# Redesigning a minibinder against ribosomal protein bS6

The target was small ribosomal subunit protein bS6 from Actinomycetota.

Target sequence: MRKYETMLIARADLEETQLKALFDDVSALIVREEGFVKSVDVWGLRRLEYPIEHQESGHYAVINFESGVGVVKEMERVMNIRDDVLRIKTFVRDRG

Starting minibinder: SSRRERRASRAVGRSLRRNGISPSDASALVAGFRAILRVSGERESYEENLSSLLDDLPLDPSQKLAAARAFVSFVAAVSPEAYERALEAVQ

Structure prediction before any mutation:
Amino acid sequence: MRKYETMLIARADLEETQLKALFDDVSALIVREEGFVKSVDVWGLRRLEYPIEHQESGHYAVINFESGVGVVKEMERVMNIRDDVLRIKTFVRDRG
Amino acid sequence: SSRRERRASRAVGRSLRRNGISPSDASALVAGFRAILRVSGERESYEENLSSLLDDLPLDPSQKLAAARAFVSFVAAVSPEAYERALEAVQ
């Protein structure tokens, strides 16, 4: 088990209920693969330095979790298929 | 978040684009550099996280080298105490 941090950027045009559903889906995916979600830190709507898929802003969130390495690969694979996710990237966390 | 971090992000972003990296890829790199600095404590995690970020983007070997150097510059500007670990991770 390792500590990870995933940064997720969602489309700006999602409503609050859609954002909640997205974050719930990511969390459920991690738990389904036997991971443990420590936090979902919503950073809010932020302007992108450069547009992604013609979006000039996006909803930022950071998910801290513990899992085996295979969970990360599967979670990113599934989330990258979604139309409501602009970017997702996971890093190993060993600071703090 | 900090004023120093934002300034470094802009400078690094410009450097990446001057090395032929697309604006969208440069933006992804800067966001990744900020995240790596936030989460990495030891040389091995810096190395693993940076390698993963660079491999996710369509960068040629020259661009990967430029991005790795840019990461070290970013760390030097934002978190000098992490500079040695960042430098070791690139080498």
């Amino acid at each position: 088990m390792r500590k990870y941090e995933t940064m997720l950027i969602a489309r700006a045009d999602l409503e609050e209920t859609q954002l909640k559903a997205l974050f719930d889906d990511v969390s459920a995916l991690i738990v389904r693969e036997e991971g443990f979600v420590k936090s979902v830190d919503v950073w809010g709507l932020r302007r992108l330095e450069y547009p992604i898929e013609h979006q000039e802003s996006g909803h930022y969130a950071v998910i801290n979790f513990e899992s085996g390495v295979g969970v990360v690969k599967e979670m990113e694979r599934v989330m990258n298929i979604r139309d409501d996710v602009l970017r997702i990237k996971t890093f190993v966390r060993d600071r703090g | 978040s900090s004023r120093r971090e934002r300034r470094a992000s802009r400078a690094v972003g410009r450097s990446l684009r001057r090395n032929g990296i697309s604006p969208s890829d440069a933006s992804a790199l800067v966001a990744g550099f900020r995240a790596i600095l936030r989460v990495s404590g030891e040389r091995e995690s810096y190395e693993e996280n940076l390698s993963s970020l660079l491999d996710d983007l369509p960068l040629d070997p020259s661009q990967k080298l430029a991005a790795a150097r840019a990461f070290v510059s970013f760390v030097a500007a934002v978190s000098p105490e992490a500079y040695e670990r960042a430098l070791e991770a690139v080498q």

All structures and effects on binding described here were computed, not measured.

## Round 1: G32I+N49M

G32I+N49M scored far below the starting design. The binder's Gly32, in helix 2, had grazed target Phe91, while Asn49, in helix 3, had rested against Phe91 and Val92 and hydrogen-bonded to the Val92 backbone. The variant could not be placed reliably, so crowding or the loss of that bond are only possible explanations.

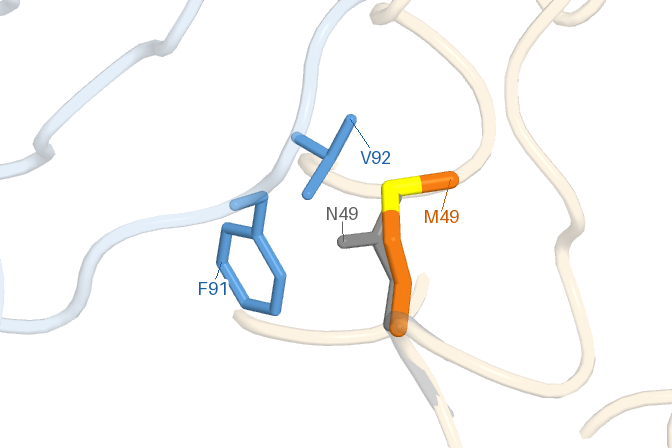
N49M overlaid on the earlier pose near Phe91 and Val92, with the old side chain gray, the new one orange and target residues blue. Only one of the repeated predictions is pictured each time, with dashes for its possible hydrogen bonds; some don't hold up in repeat predictions, and the text doesn't count them.

## Round 2: V39S+S52D

V39S+S52D was predicted to weaken binding greatly, again leaving the pose uncertain. Val39, in helix 2, had lain against target Glu5 and Arg93, its backbone bonding to those of Asp94 and Arg95. Ser52, in helix 3, had hydrogen-bonded to target Lys89. Either substitution could have been responsible.

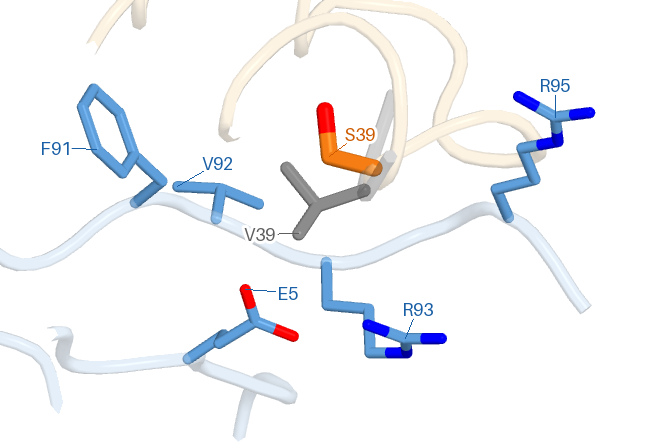
V39S overlaid on the earlier pose near target Glu5, Arg93 and Arg95.

## Round 3: P23M+R38Y

With P23M+R38Y, both in helix 2, computed binding fell sharply. Methionine kept proline's contact with target Tyr50, but Tyr38 gave up arginine's salt bridge to target Glu5 and its contact with Trp43. The missing charge was the likelier cause.

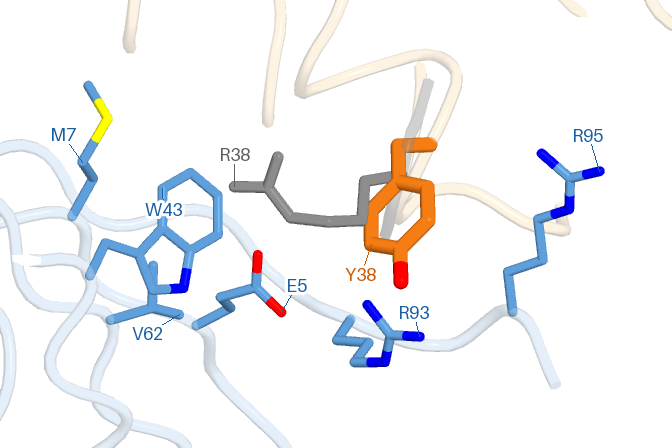
R38Y beside target Glu5, Trp43 and Arg93.

## Round 4: R38K+E42R

R38K+E42R scored level with the starting design, which remained the incumbent. Lys38 preserved the Glu5 salt bridge, though not the Trp43 contact. Position 42, in the loop after helix 2, bonded to target Asp94 through its backbone, which may explain why reversing its charge was tolerated.

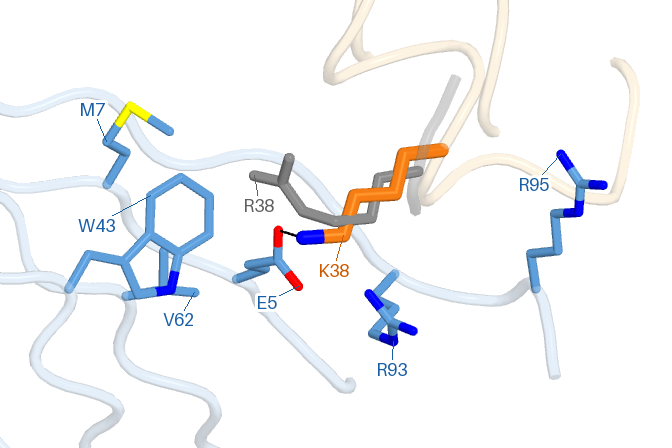
R38K beside target Glu5, Trp43 and Arg93.

## Round 5: A31L

A31L was a better predicted binder and became the incumbent. In helix 2, alanine had only brushed target Arg87, whereas leucine reached Tyr60. Burying a larger hydrophobic side chain against that ring probably outweighed the contact lost between binder Glu48 and target Val92.

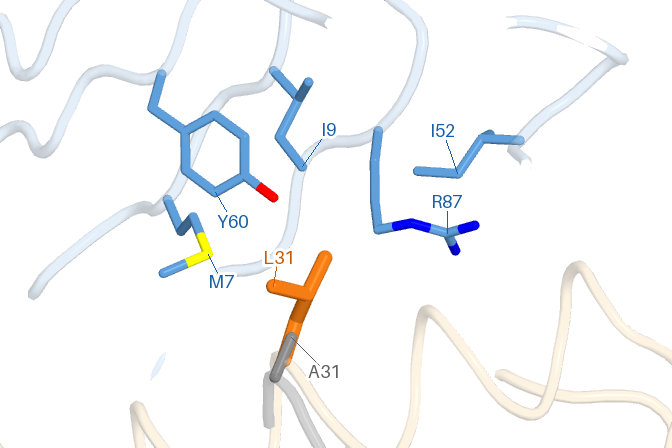
A31L among target Met7, Ile9, Tyr60 and Arg87.

## Round 6: A28G+R38Y

A28G+R38Y scored far below the incumbent. Glycine, a poor helix former, loosened helix 2's contact with target Arg87. Tyr38 touched Glu5 without a salt bridge, and binder Glu42 lost its bond to Asp94. This second drop strengthened the suspicion against Tyr38, though it was never tested alone.

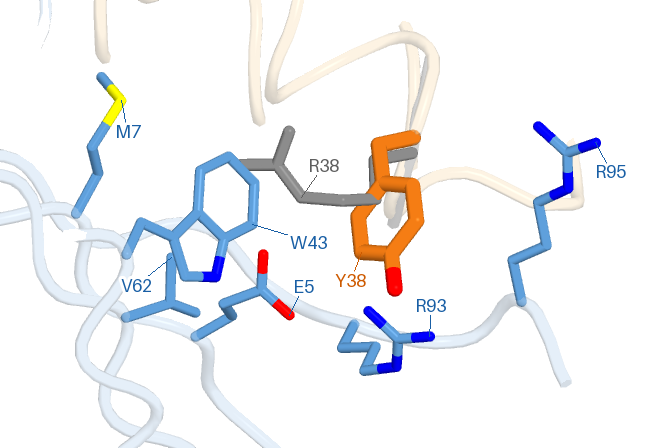
R38Y near target Glu5, Trp43 and Arg93.

## Round 7: V39T+S45A

V39T+S45A left computed binding essentially unchanged. Threonine, similar in shape to valine, kept the contacts at position 39 and added target Phe91. In helix 3, Ala45 still touched target Asp94 but lacked serine's hydrogen bond, suggesting that bond was dispensable here.

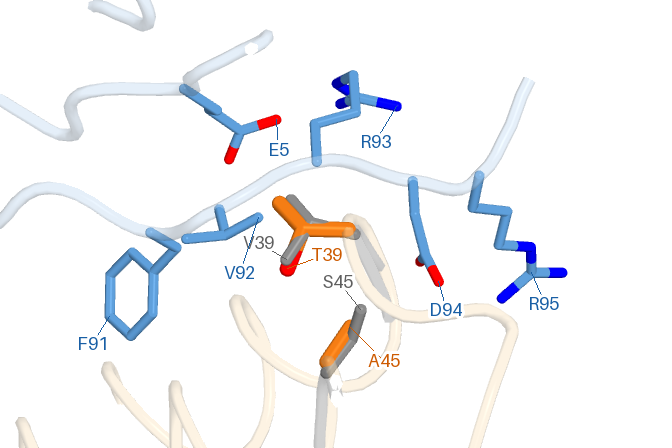
V39T+S45A beside target Glu5, Phe91, Arg93 and Asp94.

## Round 8: A28F+S45T

A28F+S45T was predicted to strengthen binding and was carried forward alongside Leu31. Where alanine had met only target Arg87, Phe28 also covered Met7 and Lys89, whose long side chains can accommodate an aromatic ring. Thr45 kept the Asp94 hydrogen bond and added contact with Val92.

Nearby, binder Asp25 gained a salt bridge to Arg87, while Ala26 and Ser27 settled against target Tyr50 and Ile52, respectively. The fit seemed broadly closer, but neither substitution could be credited alone.

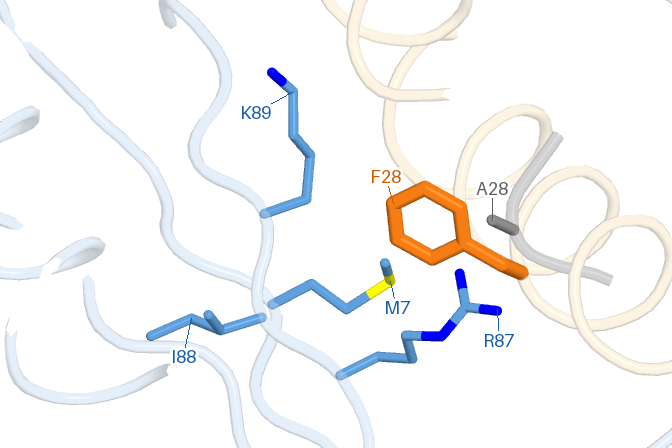
A28F beside target Met7, Arg87 and Lys89.

## Round 9: R17M+L53I

R17M+L53I scored on a par with the new incumbent. Met17, in helix 1, lay against target Tyr50 as arginine had, and Ile53, in helix 3, retained leucine's contacts with Lys89 and Phe91. Binder Gly13 lost its backbone bond to Tyr50 at no apparent net cost.

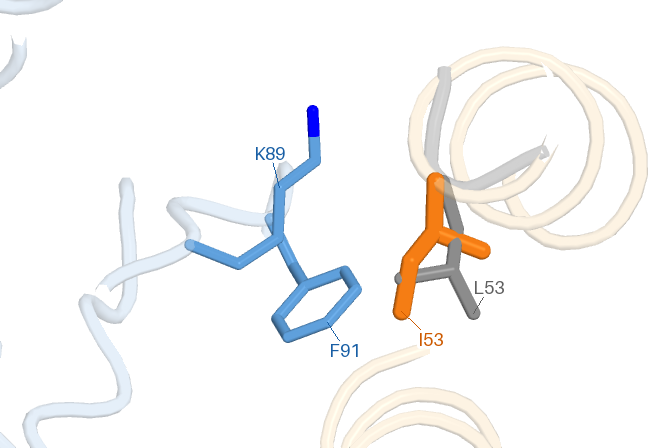
L53I beside target Lys89 and Phe91.

## Round 10: G32W+L37W

G32W+L37W was a much poorer predicted binder. Trp32 reached target Met7, Lys89 and Phe91, which glycine had at most skimmed, and Trp37, also in helix 2, kept the backbone bond to Arg95. However, binder Gly13 and Arg17 lost their hold on Tyr50, and Ser24 its backbone bond to Arg87. Bulk at position 32 may have displaced the binder, which would also fit round 1.

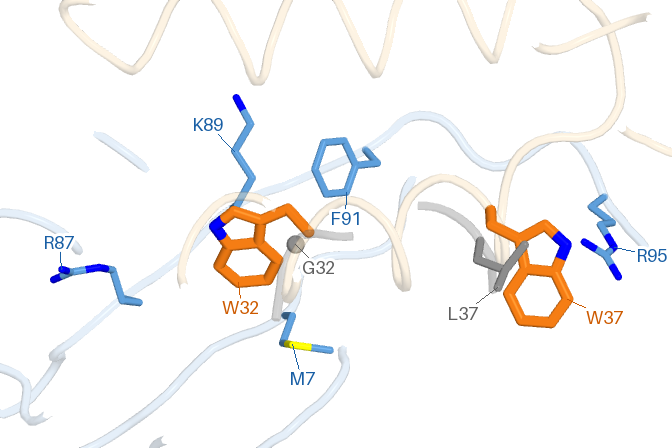
G32W+L37W near target Met7, Lys89, Phe91 and Arg95.

## Round 11: R14A

R14A made no appreciable difference to computed binding. This helix 1 arginine had only grazed target Tyr50, and with alanine the backbone hydrogen-bonded to it. The long side chain apparently contributed little.

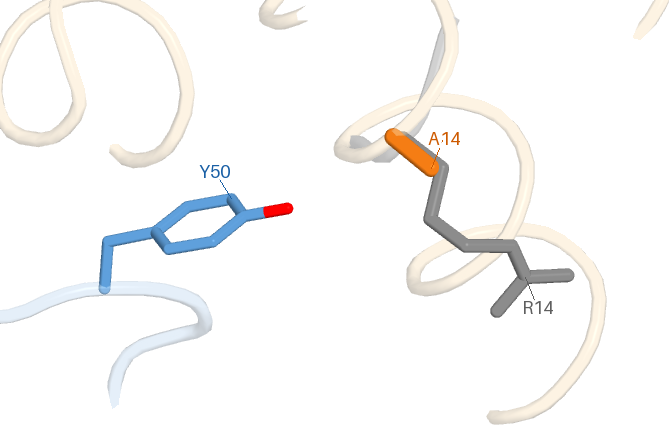
R14A beside target Tyr50.

## Round 12: R38K+E48R

R38K+E48R scored about the same as the incumbent. Lysine again maintained the Glu5 salt bridge. In helix 3, Arg48 exchanged glutamate's salt bridge with target Arg2 for an unfavorable pairing of positive charges, while gaining contact with Val92. That bridge was perhaps worth little, or its loss was offset.

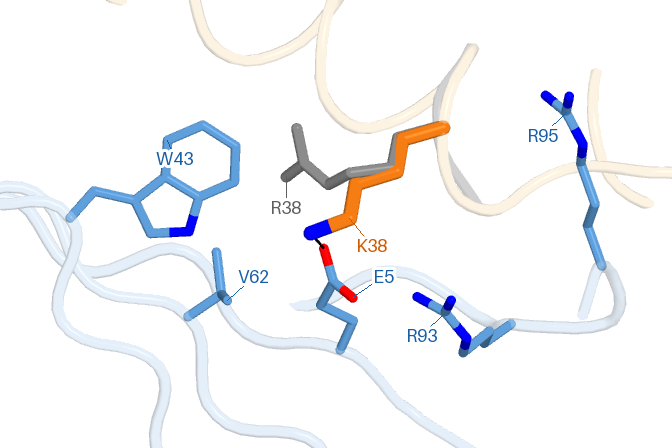
R38K near target Glu5, Trp43 and Arg93.

## Round 13: D56E

D56E was expected to be neither a stronger nor a weaker binder. The longer helix 3 acid kept the salt bridge to target Lys89 but approached the similarly charged Glu76, and binder Ser52 lost its backbone bond to Lys89. Either acid seemed adequate.

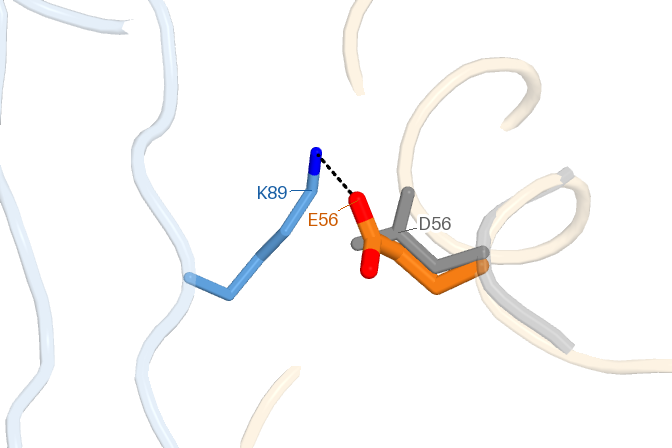
D56E beside target Lys89.

## Round 14: R17V+R34A

Computed binding held steady with R17V+R34A. Valine preserved the contact with target Tyr50, suggesting, as methionine had, that position 17 needed no charge. Position 34, in helix 2, made no lasting target contact as arginine or alanine.

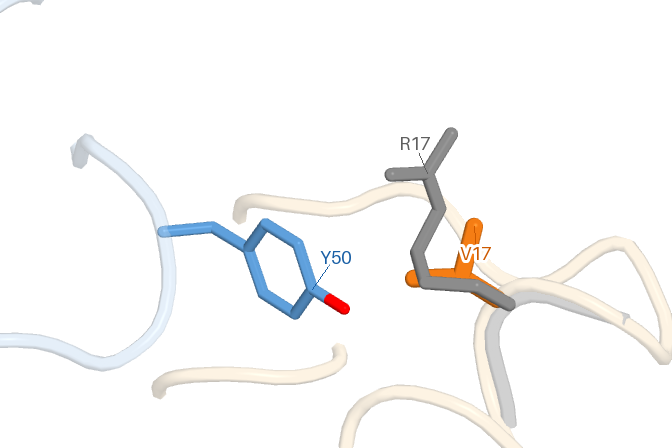
R17V beside target Tyr50.

## Round 15: V30L+L31F

V30L+L31F, in helix 2, scored alongside the incumbent. Leu30 leaned on target Glu49 as valine had. Phe31 kept the contacts Leu31 now made with Met7, Ile9 and Tyr60 and extended to Arg46 and Leu48, so there was room for a ring but no evident reward.

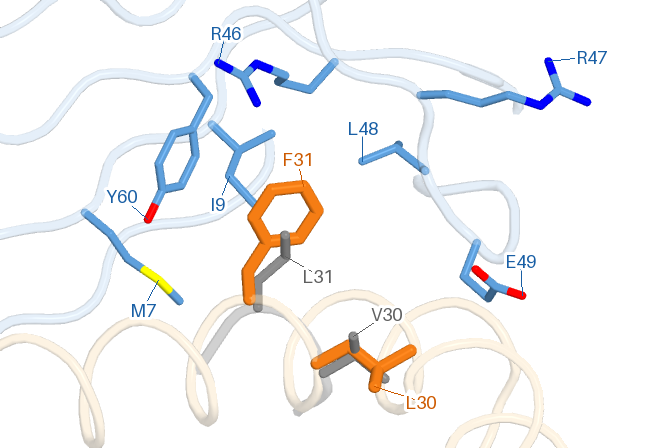
V30L+L31F among target Met7, Ile9, Leu48, Glu49 and Tyr60.

## Round 16: V39A+L53Y

V39A+L53Y was a comparable predicted binder. Ala39 retained valine's contacts, including the backbone bonds to target Asp94 and Arg95, and Tyr53 still met Lys89 and Phe91. Alanine's adequacy argued against smaller size alone explaining round 2, leaving serine's polarity or S52D as suspects.

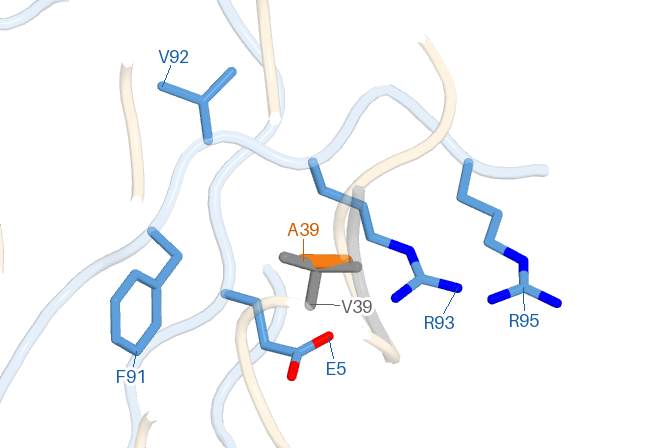
V39A near target Glu5, Arg93 and Arg95.

## Round 17: R10K

R10K left predicted binding where it was. Both positively charged side chains merely brushed target Glu49 from helix 1, so the exchange altered little.

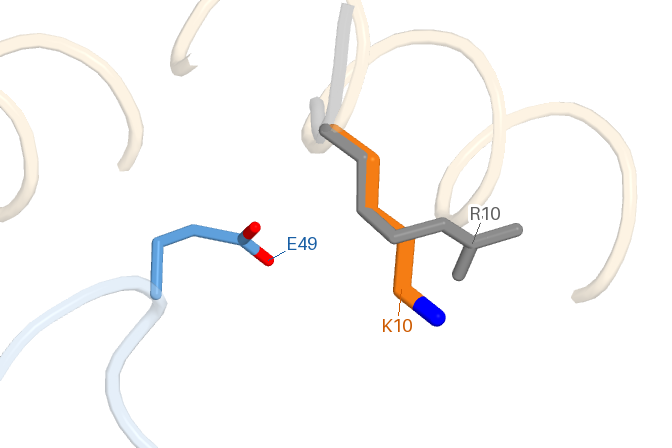
R10K near target Glu49.

## Round 18: F28L+L31A

F28L+L31A scored roughly even with the incumbent, which was retained. Leu28 kept target Arg87 but gave up Met7 and Lys89, while Ala31 kept Met7 but lost Ile9 and Tyr60. The contacts did not explain why this cost so little, particularly given the earlier gain from A31L.

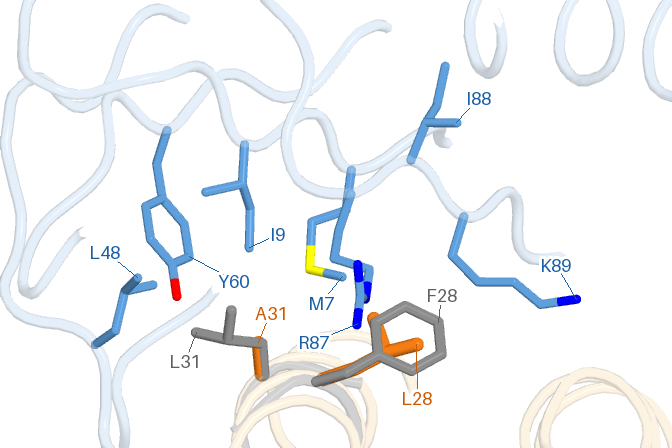
F28L+L31A among target Met7, Ile9, Tyr60, Arg87 and Lys89.

## The final design: A28F+A31L+S45T

The best design was the incumbent from round 8. It scored far above the starting design, and its interface was predicted with confidence.

Final sequence: SSRRERRASRAVGRSLRRNGISPSDASFLVLGFRAILRVSGERETYEENLSSLLDDLPLDPSQKLAAARAFVSFVAAVSPEAYERALEAVQ

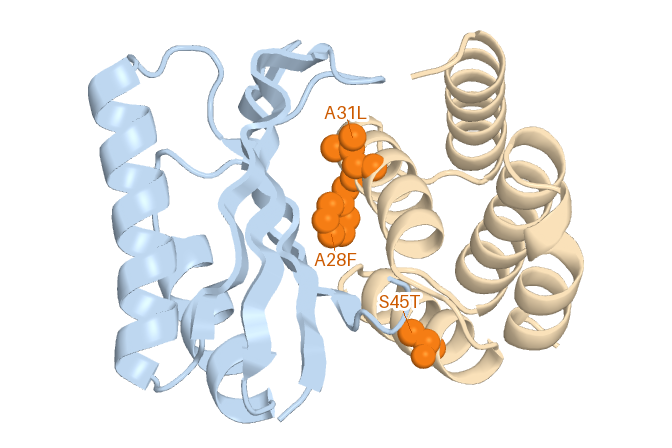
The final complex, with the target pale blue, the binder pale orange and the side chains changed from the start as orange spheres.

## What the predictions favor against bS6

The predictions favor a binder whose helices 2 and 3 cover the target's strands. Hydrophobic side chains at binder positions 28 and 31 suit the surface formed by target Met7, Ile9, Tyr60, Arg87 and Lys89. Leu31 gave the only gain traced to a single substitution, and Phe28 helped in combination with Thr45 near Val92 and Asp94, although round 18 showed that neither Phe28 nor Leu31 was indispensable.

Around that patch, the models favor arginine or lysine at binder position 38 for target Glu5, an acid at 56 for Lys89, and a hydrophobic residue at 53 against Phe91. Backbone bonds from binder positions 37, 39, 41 and 42 hold target Asp94 and Arg95, with valine, threonine or alanine acceptable at 39. Binder residues 17, 23, 26 and 27 surround target Tyr50, while the substitutions tried in helix 1 mattered little.

Bulk at binder position 32 and tyrosine at 38 are best avoided, as each twice accompanied a large predicted loss, though always with a second substitution. On thinner evidence, it is also prudent to keep Asn49 and Ser52, which hydrogen-bond to the target's Val92 backbone and Lys89.